# Designing a minibinder for an anti-sigma factor antagonist

The target is an anti-sigma factor antagonist from Micromonosporaceae.

Target sequence: MELLLSSEQGHDCTIVAVTGDLDLSTSHQLRRRLQTAIEEGARQVVVDLGGVGFMDSSALGMLVVTFKQLRNLGGRLCLAAPRGITRTVIEITAVDKAIDVYDTVAEAEASAAGR

Starting binder: MSEEEREEVERIREKFPFPIADILDLGEDEIYVFVDRYKNKKGETKYLVVIYRFDKETGRLIVTRMYPVSSEEELEEVLRKIKEEIERQ

Modelled complex:
Amino acid sequence: MELLLSSEQGHDCTIVAVTGDLDLSTSHQLRRRLQTAIEEGARQVVVDLGGVGFMDSSALGMLVVTFKQLRNLGGRLCLAAPRGITRTVIEITAVDKAIDVYDTVAEAEASAAGR
Amino acid sequence: MSEEEREEVERIREKFPFPIADILDLGEDEIYVFVDRYKNKKGETKYLVVIYRFDKETGRLIVTRMYPVSSEEELEEVLRKIKEEIERQ
Repeated sequence: MELLLSSEQGHDCTIVAVTGDLDLSTSHQLRRRLQTAIEEGARQVVVDLGGVGFMDSSALGMLVVTFKQLRNLGGRLCLAAPRGITRTVIEITAVDKAIDVYDTVAEAEASAAGR
Repeated sequence: MSEEEREEVERIREKFPFPIADILDLGEDEIYVFVDRYKNKKGETKYLVVIYRFDKETGRLIVTRMYPVSSEEELEEVLRKIKEEIERQ
């Protein structure tokens, strides 16, 4: 199954929007897109989870690895608009204690302003 | 624990629990909750929620509980109960 991915420049950040389920079989597509963005110079990255219906712990682990990569480069990764089971998985794994999570993409963009 | 569930726990242990445990840098005796979706031998979608304890001395994740579930509705219920237990203490 393939994800639908799009990237756009937001206010002082790069926004990567994801539609579909994130699991072992699909997360490599998002990882590659994030890696490409970083290689092109992105340092403030918002992953928009508004279109994600399910996310397992393997996909979440990939996001945490990318978060640390960006932090080591002086940047930041944050998550926006998780819903349903996806939000619950982020909370129960405590990833939201390490990675900033916003209810909306607009809030995530505002957090990147002036960074 | 059924043979199928035991096999799936081993696949999880071999594939994915390390990145989250290593990255969050949580303390000794911290509980890690992992959610897995897989297909069984009949092709049916199943879910497994595994509770690990990280043993800092050995660097290993030790399964302390597991919850096999057959639907997203059951999965949400199990996750809610686990979240409530975590929030109590």

All structures and binding effects described here are computed predictions, not measurements.

## The binder's helices, loop and first strand

The first mutant combines P19M in helix 1 with G27V in the following loop, where neither original residue keeps a steady hold on the target. In terms of predicted binding, it improves on the starting design and becomes the reference, the design on which further mutants are built. Met19 packs against target Ser58 and Val27 against target Ala94, while binder Asp22 gains a salt bridge to target Lys68. The added contacts probably help, though the two mutations cannot be credited separately.

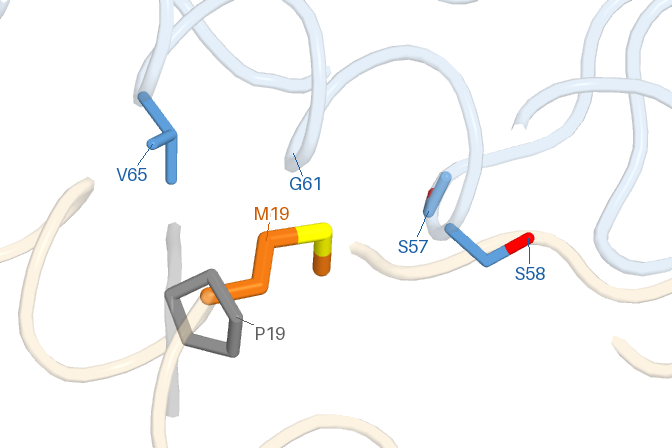
P19M near target Ser57, Ser58, Gly61 and Val65, with the old side chain gray, the new one orange and target residues blue. Throughout, dashed lines are the polar contacts of just the one model drawn; the text goes by what most predictions agree on, which may be fewer bonds.

L75I alters a helix 2 leucine that rests on target Phe54 and Ile85. In silico, it should lower affinity. Ile75 keeps Ile85 but loses Phe54, perhaps because a side chain that branches next to the backbone fits this spot less well.

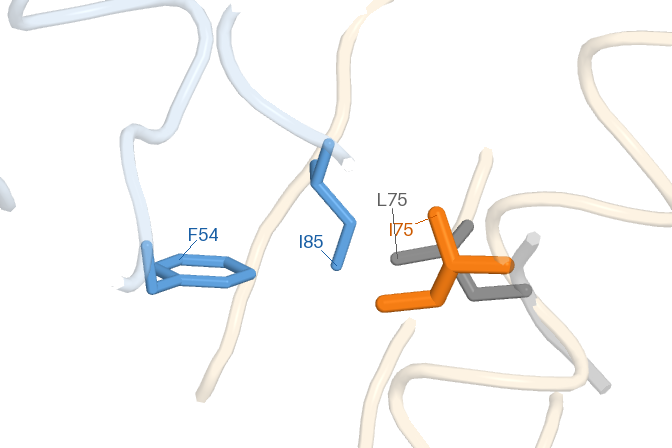
L75I with target Phe54 and Ile85.

F34Q and R37I both lie in strand 1. Phe34 touches target Ser57, and Arg37 lies against target Phe54 while forming salt bridges to Asp21 and Asp23. This binder is predicted to be far looser than the reference. Neither new residue holds a steady contact, and the binder shifts position. Losing the charge pairs is a plausible cause, although F34Q may contribute.

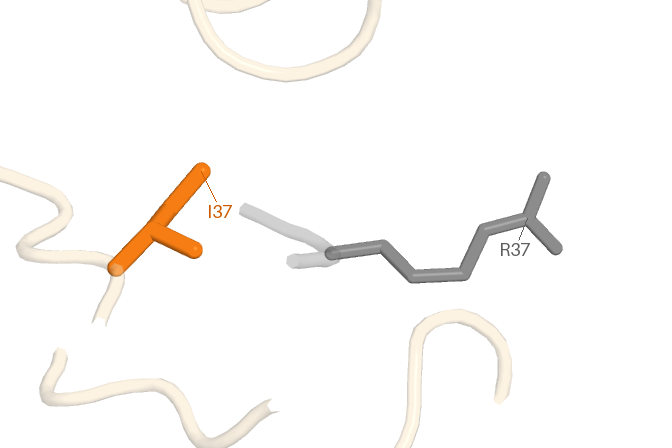
R37I, with the old binder laid onto the new pose and no target residue close enough to draw.

L26I changes a loop residue nestled among target Val64, Phe67, Ala98 and Ile99, and D36L replaces a strand 1 carboxylate close to the like charge of target Asp56. Predicted binding is greatly diminished, and no reliable arrangement of the complex emerges. The hydrophobic patch may prefer leucine's shape, or position 36 may not accept a bulky group.

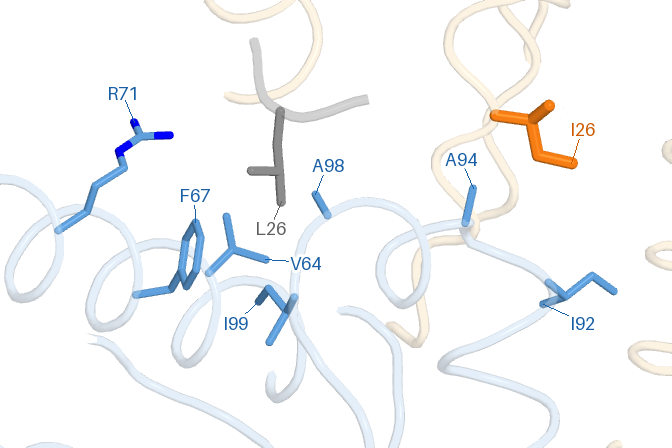
L26I laid onto the earlier pose, near target Val64, Phe67, Ala98 and Ile99.

The next mutant carries F16Y, E76V and L79E. Phe16 has no steady partner in the reference; in helix 2, Glu76 touches target Ile85 and Leu79 covers target Thr88 and Ile92. The combination is expected to weaken the complex severely. Tyr16 reaches target Leu24, Ser57 and Ser58, but Val76 only grazes Thr88. Glu79 sits against Ile92 and near target Glu91, so a charge on a nonpolar surface, beside a like charge, is the likeliest liability.

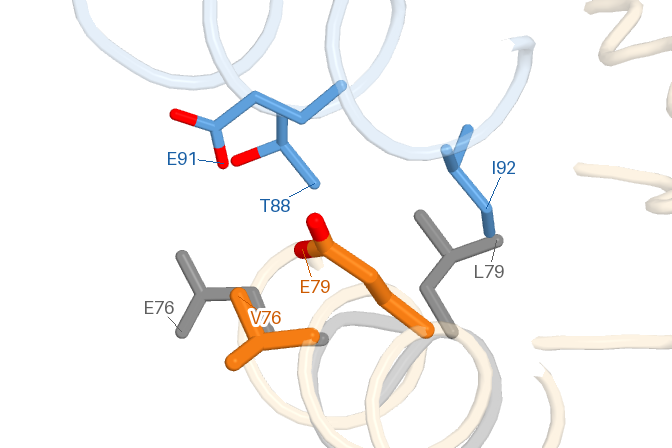
L79E and E76V near target Thr88, Glu91 and Ile92, with the old binder laid onto the new pose.

## Around target Phe54, Ser57 and Ser58

Y47I replaces a strand 2 tyrosine lying on target Phe54, and E72L a helix 2 glutamate touching target Ile85. For predicted binding, the pair is neither a gain nor a loss, and the reference stands. Ile47 retains Phe54, and Leu72 touches both target residues. Extra hydrophobicity here apparently brings no net benefit.

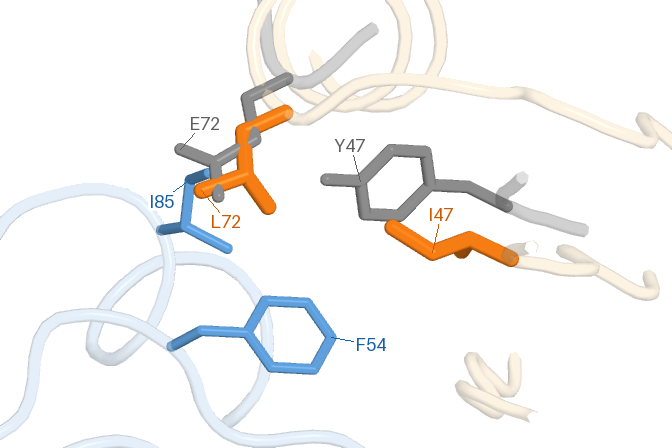
E72L and Y47I with target Phe54 and Ile85.

M19E alters the methionine on target Ser58, while D36Y replaces the aspartate near target Asp56. In silico, affinity should fall sharply. The binder finds no dependable position, so there are no new contacts to interpret. Both an added charge near Asp56 and a large ring at position 36 are possible causes.

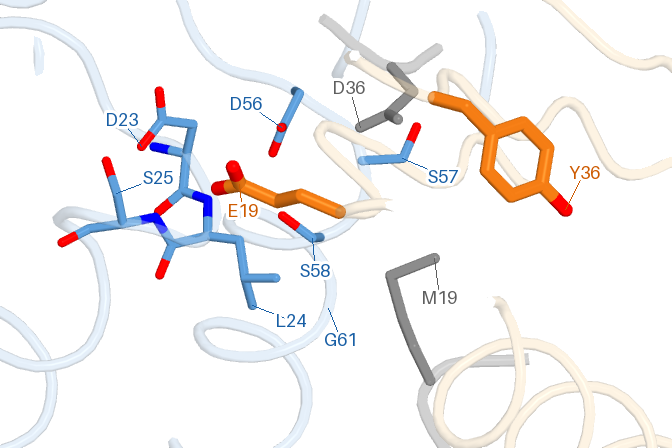
M19E and D36Y laid onto the earlier pose, near target Asp56, Ser57 and Ser58.

M19E is now paired with D22E, which lengthens a helix 1 aspartate that touches target Val65 and forms a salt bridge and a backbone hydrogen bond to target Lys68. The mutant is predicted to be on par with the reference and is not kept. Glu22 preserves these interactions, and Glu19 moves to target Gly61. Since Glu19 is tolerated here, D36Y becomes the stronger suspect in the preceding mutant.

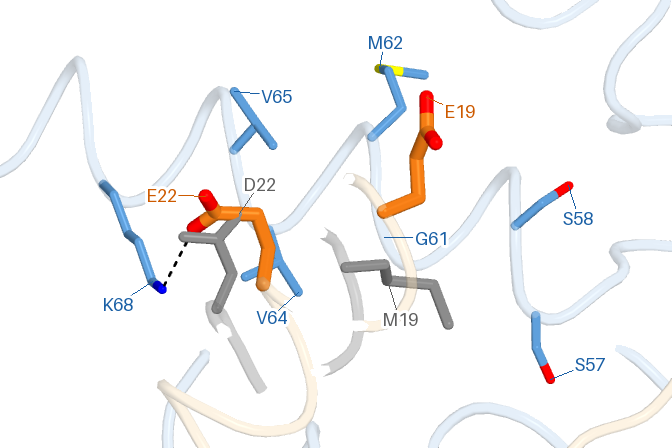
D22E and M19E near target Ser58, Gly61, Val65 and Lys68.

V33L enlarges a strand 1 residue on target Ile92, and L75A trims the leucine on target Phe54 and Ile85. Modelled binding is diminished. Leu33 still meets Ile92, but Ala75 loses Phe54 and hardly reaches Ile85. As with L75I, poorer packing at position 75 is a likely explanation.

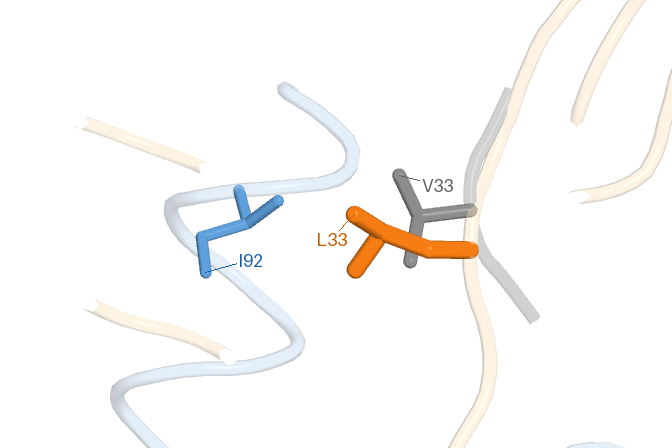
V33L with target Ile92.

L75I returns alongside V35I. Leu75 spans target Phe54 and Ile85, while Val35 in strand 1 touches target Val89 and hydrogen-bonds through its backbone to target Ser57, including to that residue's backbone. The pair is expected to weaken the complex greatly. Ile35 now meets Phe54, losing Val89 and the bond between backbones, and Ile75 only brushes Phe54. The loss exceeds that from L75I alone, suggesting that the extra methyl group at position 35 disturbs a close fit.

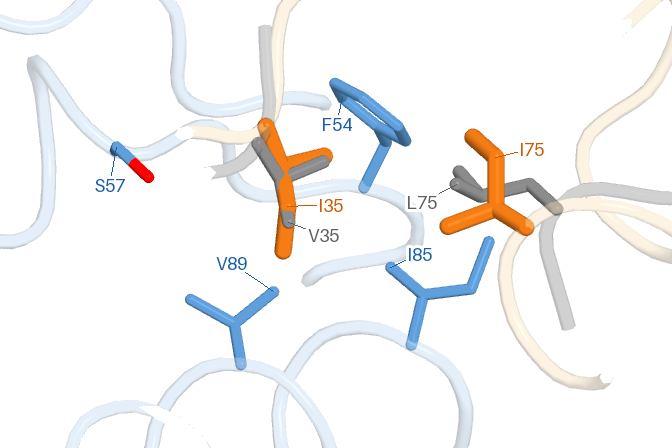
V35I and L75I with target Phe54, Ser57, Ile85 and Val89.

## Target Ile92 and the neighbouring surfaces

V33R puts a long, charged side chain in place of the valine on target Ile92. In terms of predicted binding, it is an improvement, and it becomes the reference. Arg33 still packs on Ile92, presumably using its hydrocarbon stem, and binder Ile86 replaces Leu79 against the same residue. No new salt bridge appears, so the contacts do not clearly explain the gain.

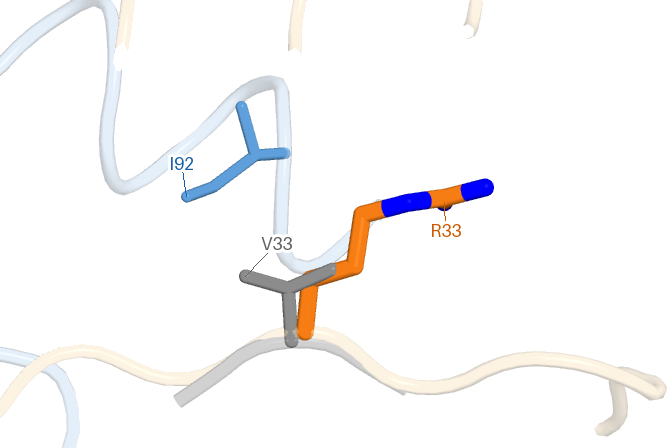
V33R with target Ile92.

L26M, R37V and L79F change three separate sites. Leu26 occupies the patch around target Phe67, Arg37 pairs with target Asp21 and Asp23, and Leu79 touches target Thr88. In silico, the mutant should have much lower affinity, and no trustworthy complex is obtained. Removing Arg37 again accompanies a large loss, although the other mutations may share the blame.

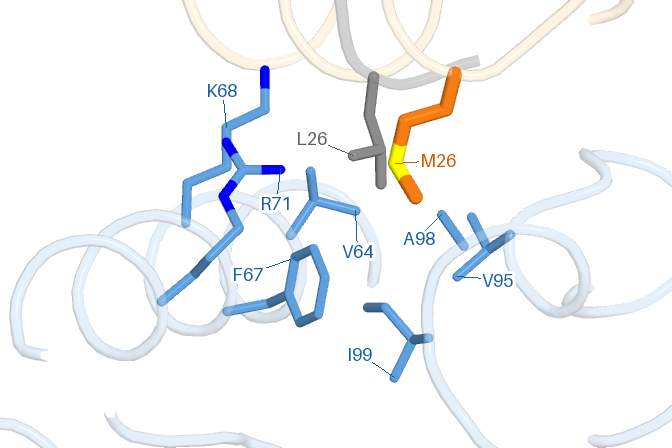
L26M near target Val64, Phe67, Ala98 and Ile99.

In the mutant M19S, L26F, K83H, the old residues differ in involvement: Met19 grazes target Leu24 and Ser58, Leu26 sits in its hydrophobic patch, and Lys83 in helix 2 forms a salt bridge to target Glu91. The binder is predicted to be looser than the reference. Ser19 makes only glancing contacts, Phe26 misses target Ile99, and His83 touches Glu91 and Ile92 without a salt bridge. Any of these could contribute.

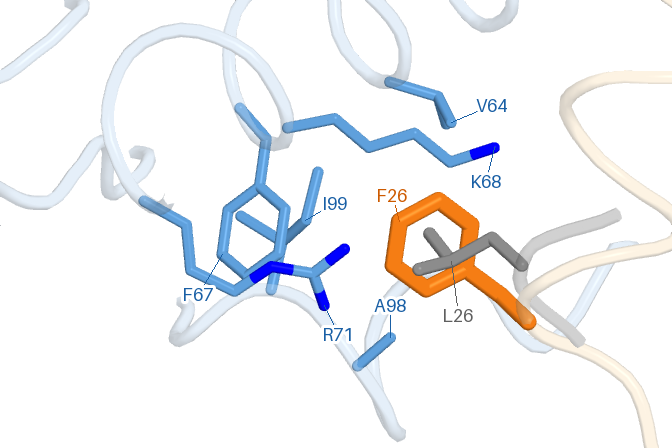
L26F near target Val64, Phe67, Ala98 and Ile99.

D22L, E72Q and K83V each remove a charge. Asp22 pairs with target Lys68, Glu72 touches target Ile85, and Lys83 pairs with target Glu91. Computed binding is diminished. Gln72 keeps its contact and Leu22 its backbone hydrogen bond, but Val83 scarcely reaches the target and both salt bridges disappear. Their loss is the simplest explanation.

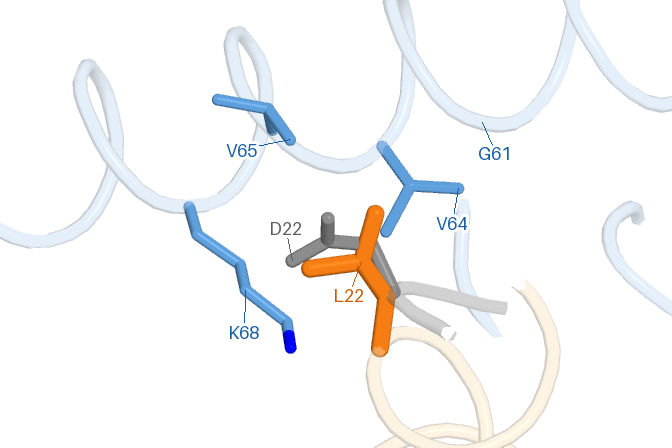
D22L with target Gly61, Val64, Val65 and Lys68.

F16Y, at a phenylalanine with no steady contact, is combined with R33V, which reverts the arginine on target Ile92. This is expected to weaken the complex. Tyr16 touches target Leu24, Val33 keeps Ile92, and binder Leu79 takes back its place from Ile86. The result is consistent with undoing the benefit of V33R.

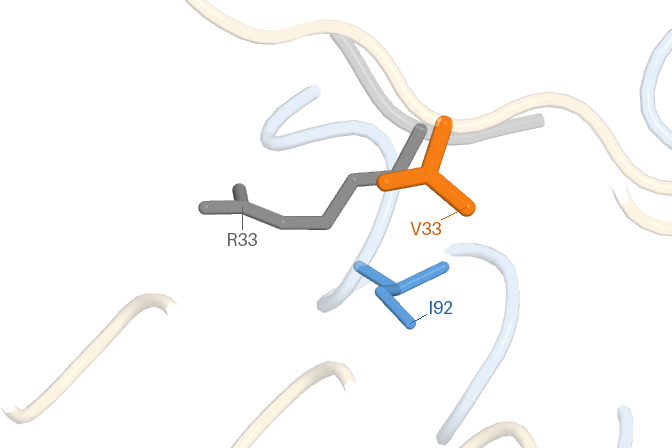
R33V with target Ile92.

## Helix 1 and strand 1 near target Leu24 and Asp56

P17L, M19H and F34M come together. Pro17 has no steady target contact, Met19 skims target Leu24 and Ser58, and Phe34 touches target Ser57 and Thr93. In terms of predicted binding, the mutant is a step forward, and it becomes the reference. His19 packs on Leu24, Met34 retains Ser57, and binder Asp36 gains a hydrogen bond to the backbone of Ser58. Leu17 makes no steady contact, though replacing proline could stabilize the helix. Individual contributions remain unresolved.

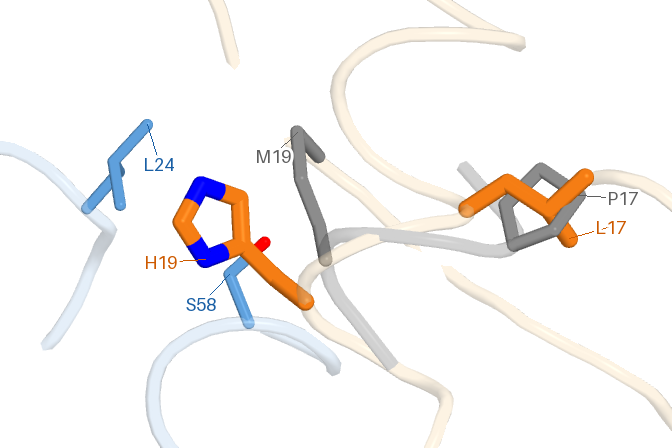
M19H and P17L with target Leu24 and Ser58.

F16Y is next made alone, with Phe16 now resting on target Leu24 and Ser58. In silico, it should not alter affinity, and the reference stays. Tyr16 keeps both contacts, while binder Asp36 loses its hydrogen bonds to Ser58. The added hydroxyl seems to offer no net advantage in this setting.

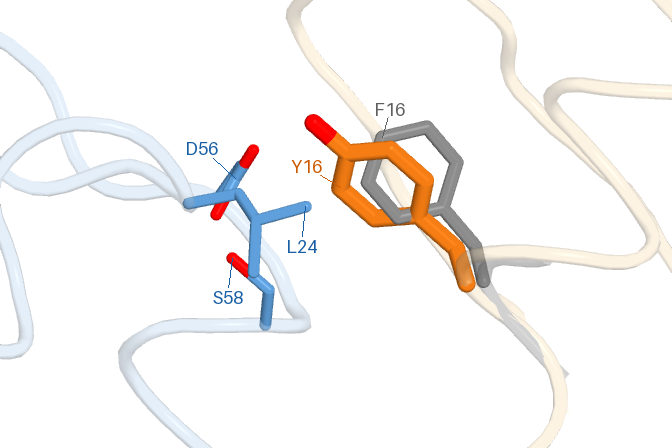
F16Y with target Leu24, Asp56 and Ser58.

H19Y and V27F enlarge the residues touching target Leu24 and Ala94, respectively. The binder is predicted to be far looser than the reference. Tyr19 spreads over target Ser58, Gly61, Met62 and Val65, and Phe27 over Ala94, Val95 and Ala98. However, binder Asp22 loses target Val64, and binder Ile23 loses target Leu60 and Gly61. The larger rings may prop helix 1 away from the surface despite their own added contacts.

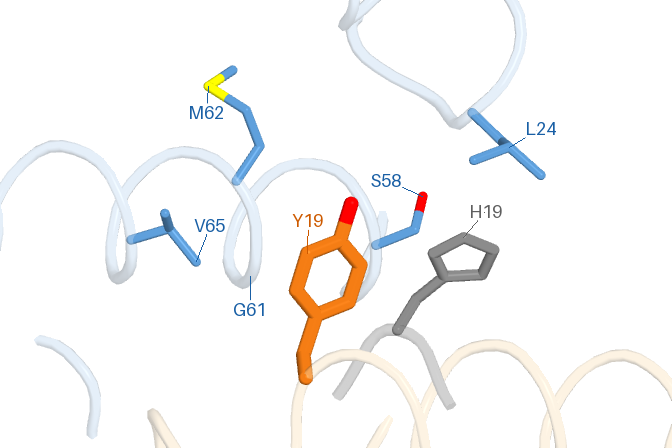
H19Y with target Leu24, Ser58, Gly61, Met62 and Val65.

F16Y is paired with D36A. Phe16 lies on target Leu24 and Ser58, and Asp36 hydrogen-bonds to Ser58 while sitting near the like charge of target Asp56. Predicted binding is enhanced, and both mutations are kept. Tyr16 now hydrogen-bonds to Asp56, which Ala36 only brushes. Because F16Y alone is neutral, the gain appears to require D36A, by itself or together with the tyrosine. Alanine probably relieves repulsion without the bulk of the leucine and tyrosine tried there earlier.

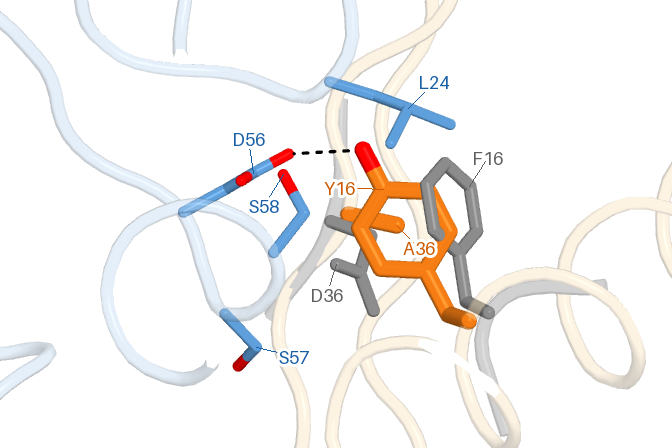
F16Y and D36A with target Leu24, Asp56, Ser57 and Ser58.

## What the target wants from a binder

This last mutant is the best overall, with a confidently modelled interface and far better predicted binding than the start. It carries F16Y, P17L, P19H, G27V, V33R, F34M and D36A.

Final binder: MSEEEREEVERIREKYLFHIADILDLVEDEIYRMVARYKNKKGETKYLVVIYRFDKETGRLIVTRMYPVSSEEELEEVLRKIKEEIERQ

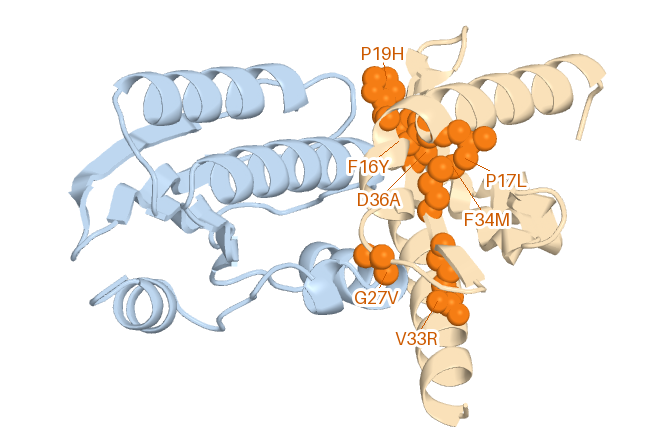
The whole final complex, with the target pale blue, the binder pale orange and side chains that differ from the start as orange spheres.

The predictions favor closely fitted nonpolar side chains: binder Val35 on target Val89, with its backbone bonded to Ser57; Leu75 on target Phe54; and Leu26 against target Val64 and Phe67. They also favor Arg33 over valine on target Ile92, and complementary charges, with Arg37 facing target Asp21 and Asp23, an acid at position 22 facing target Lys68, and Lys83 facing target Glu91. Near target Asp56, they favor a small neutral residue at position 36 together with the hydroxyl of Tyr16.

They disfavor isoleucine at positions 35 and 75, bulky replacements at 36, an acid at 79, large rings at both 19 and 27, and loss of the salt bridges. Much of this evidence comes from combined mutations, so these preferences are less certain than the isolated effects of L75I and V33R.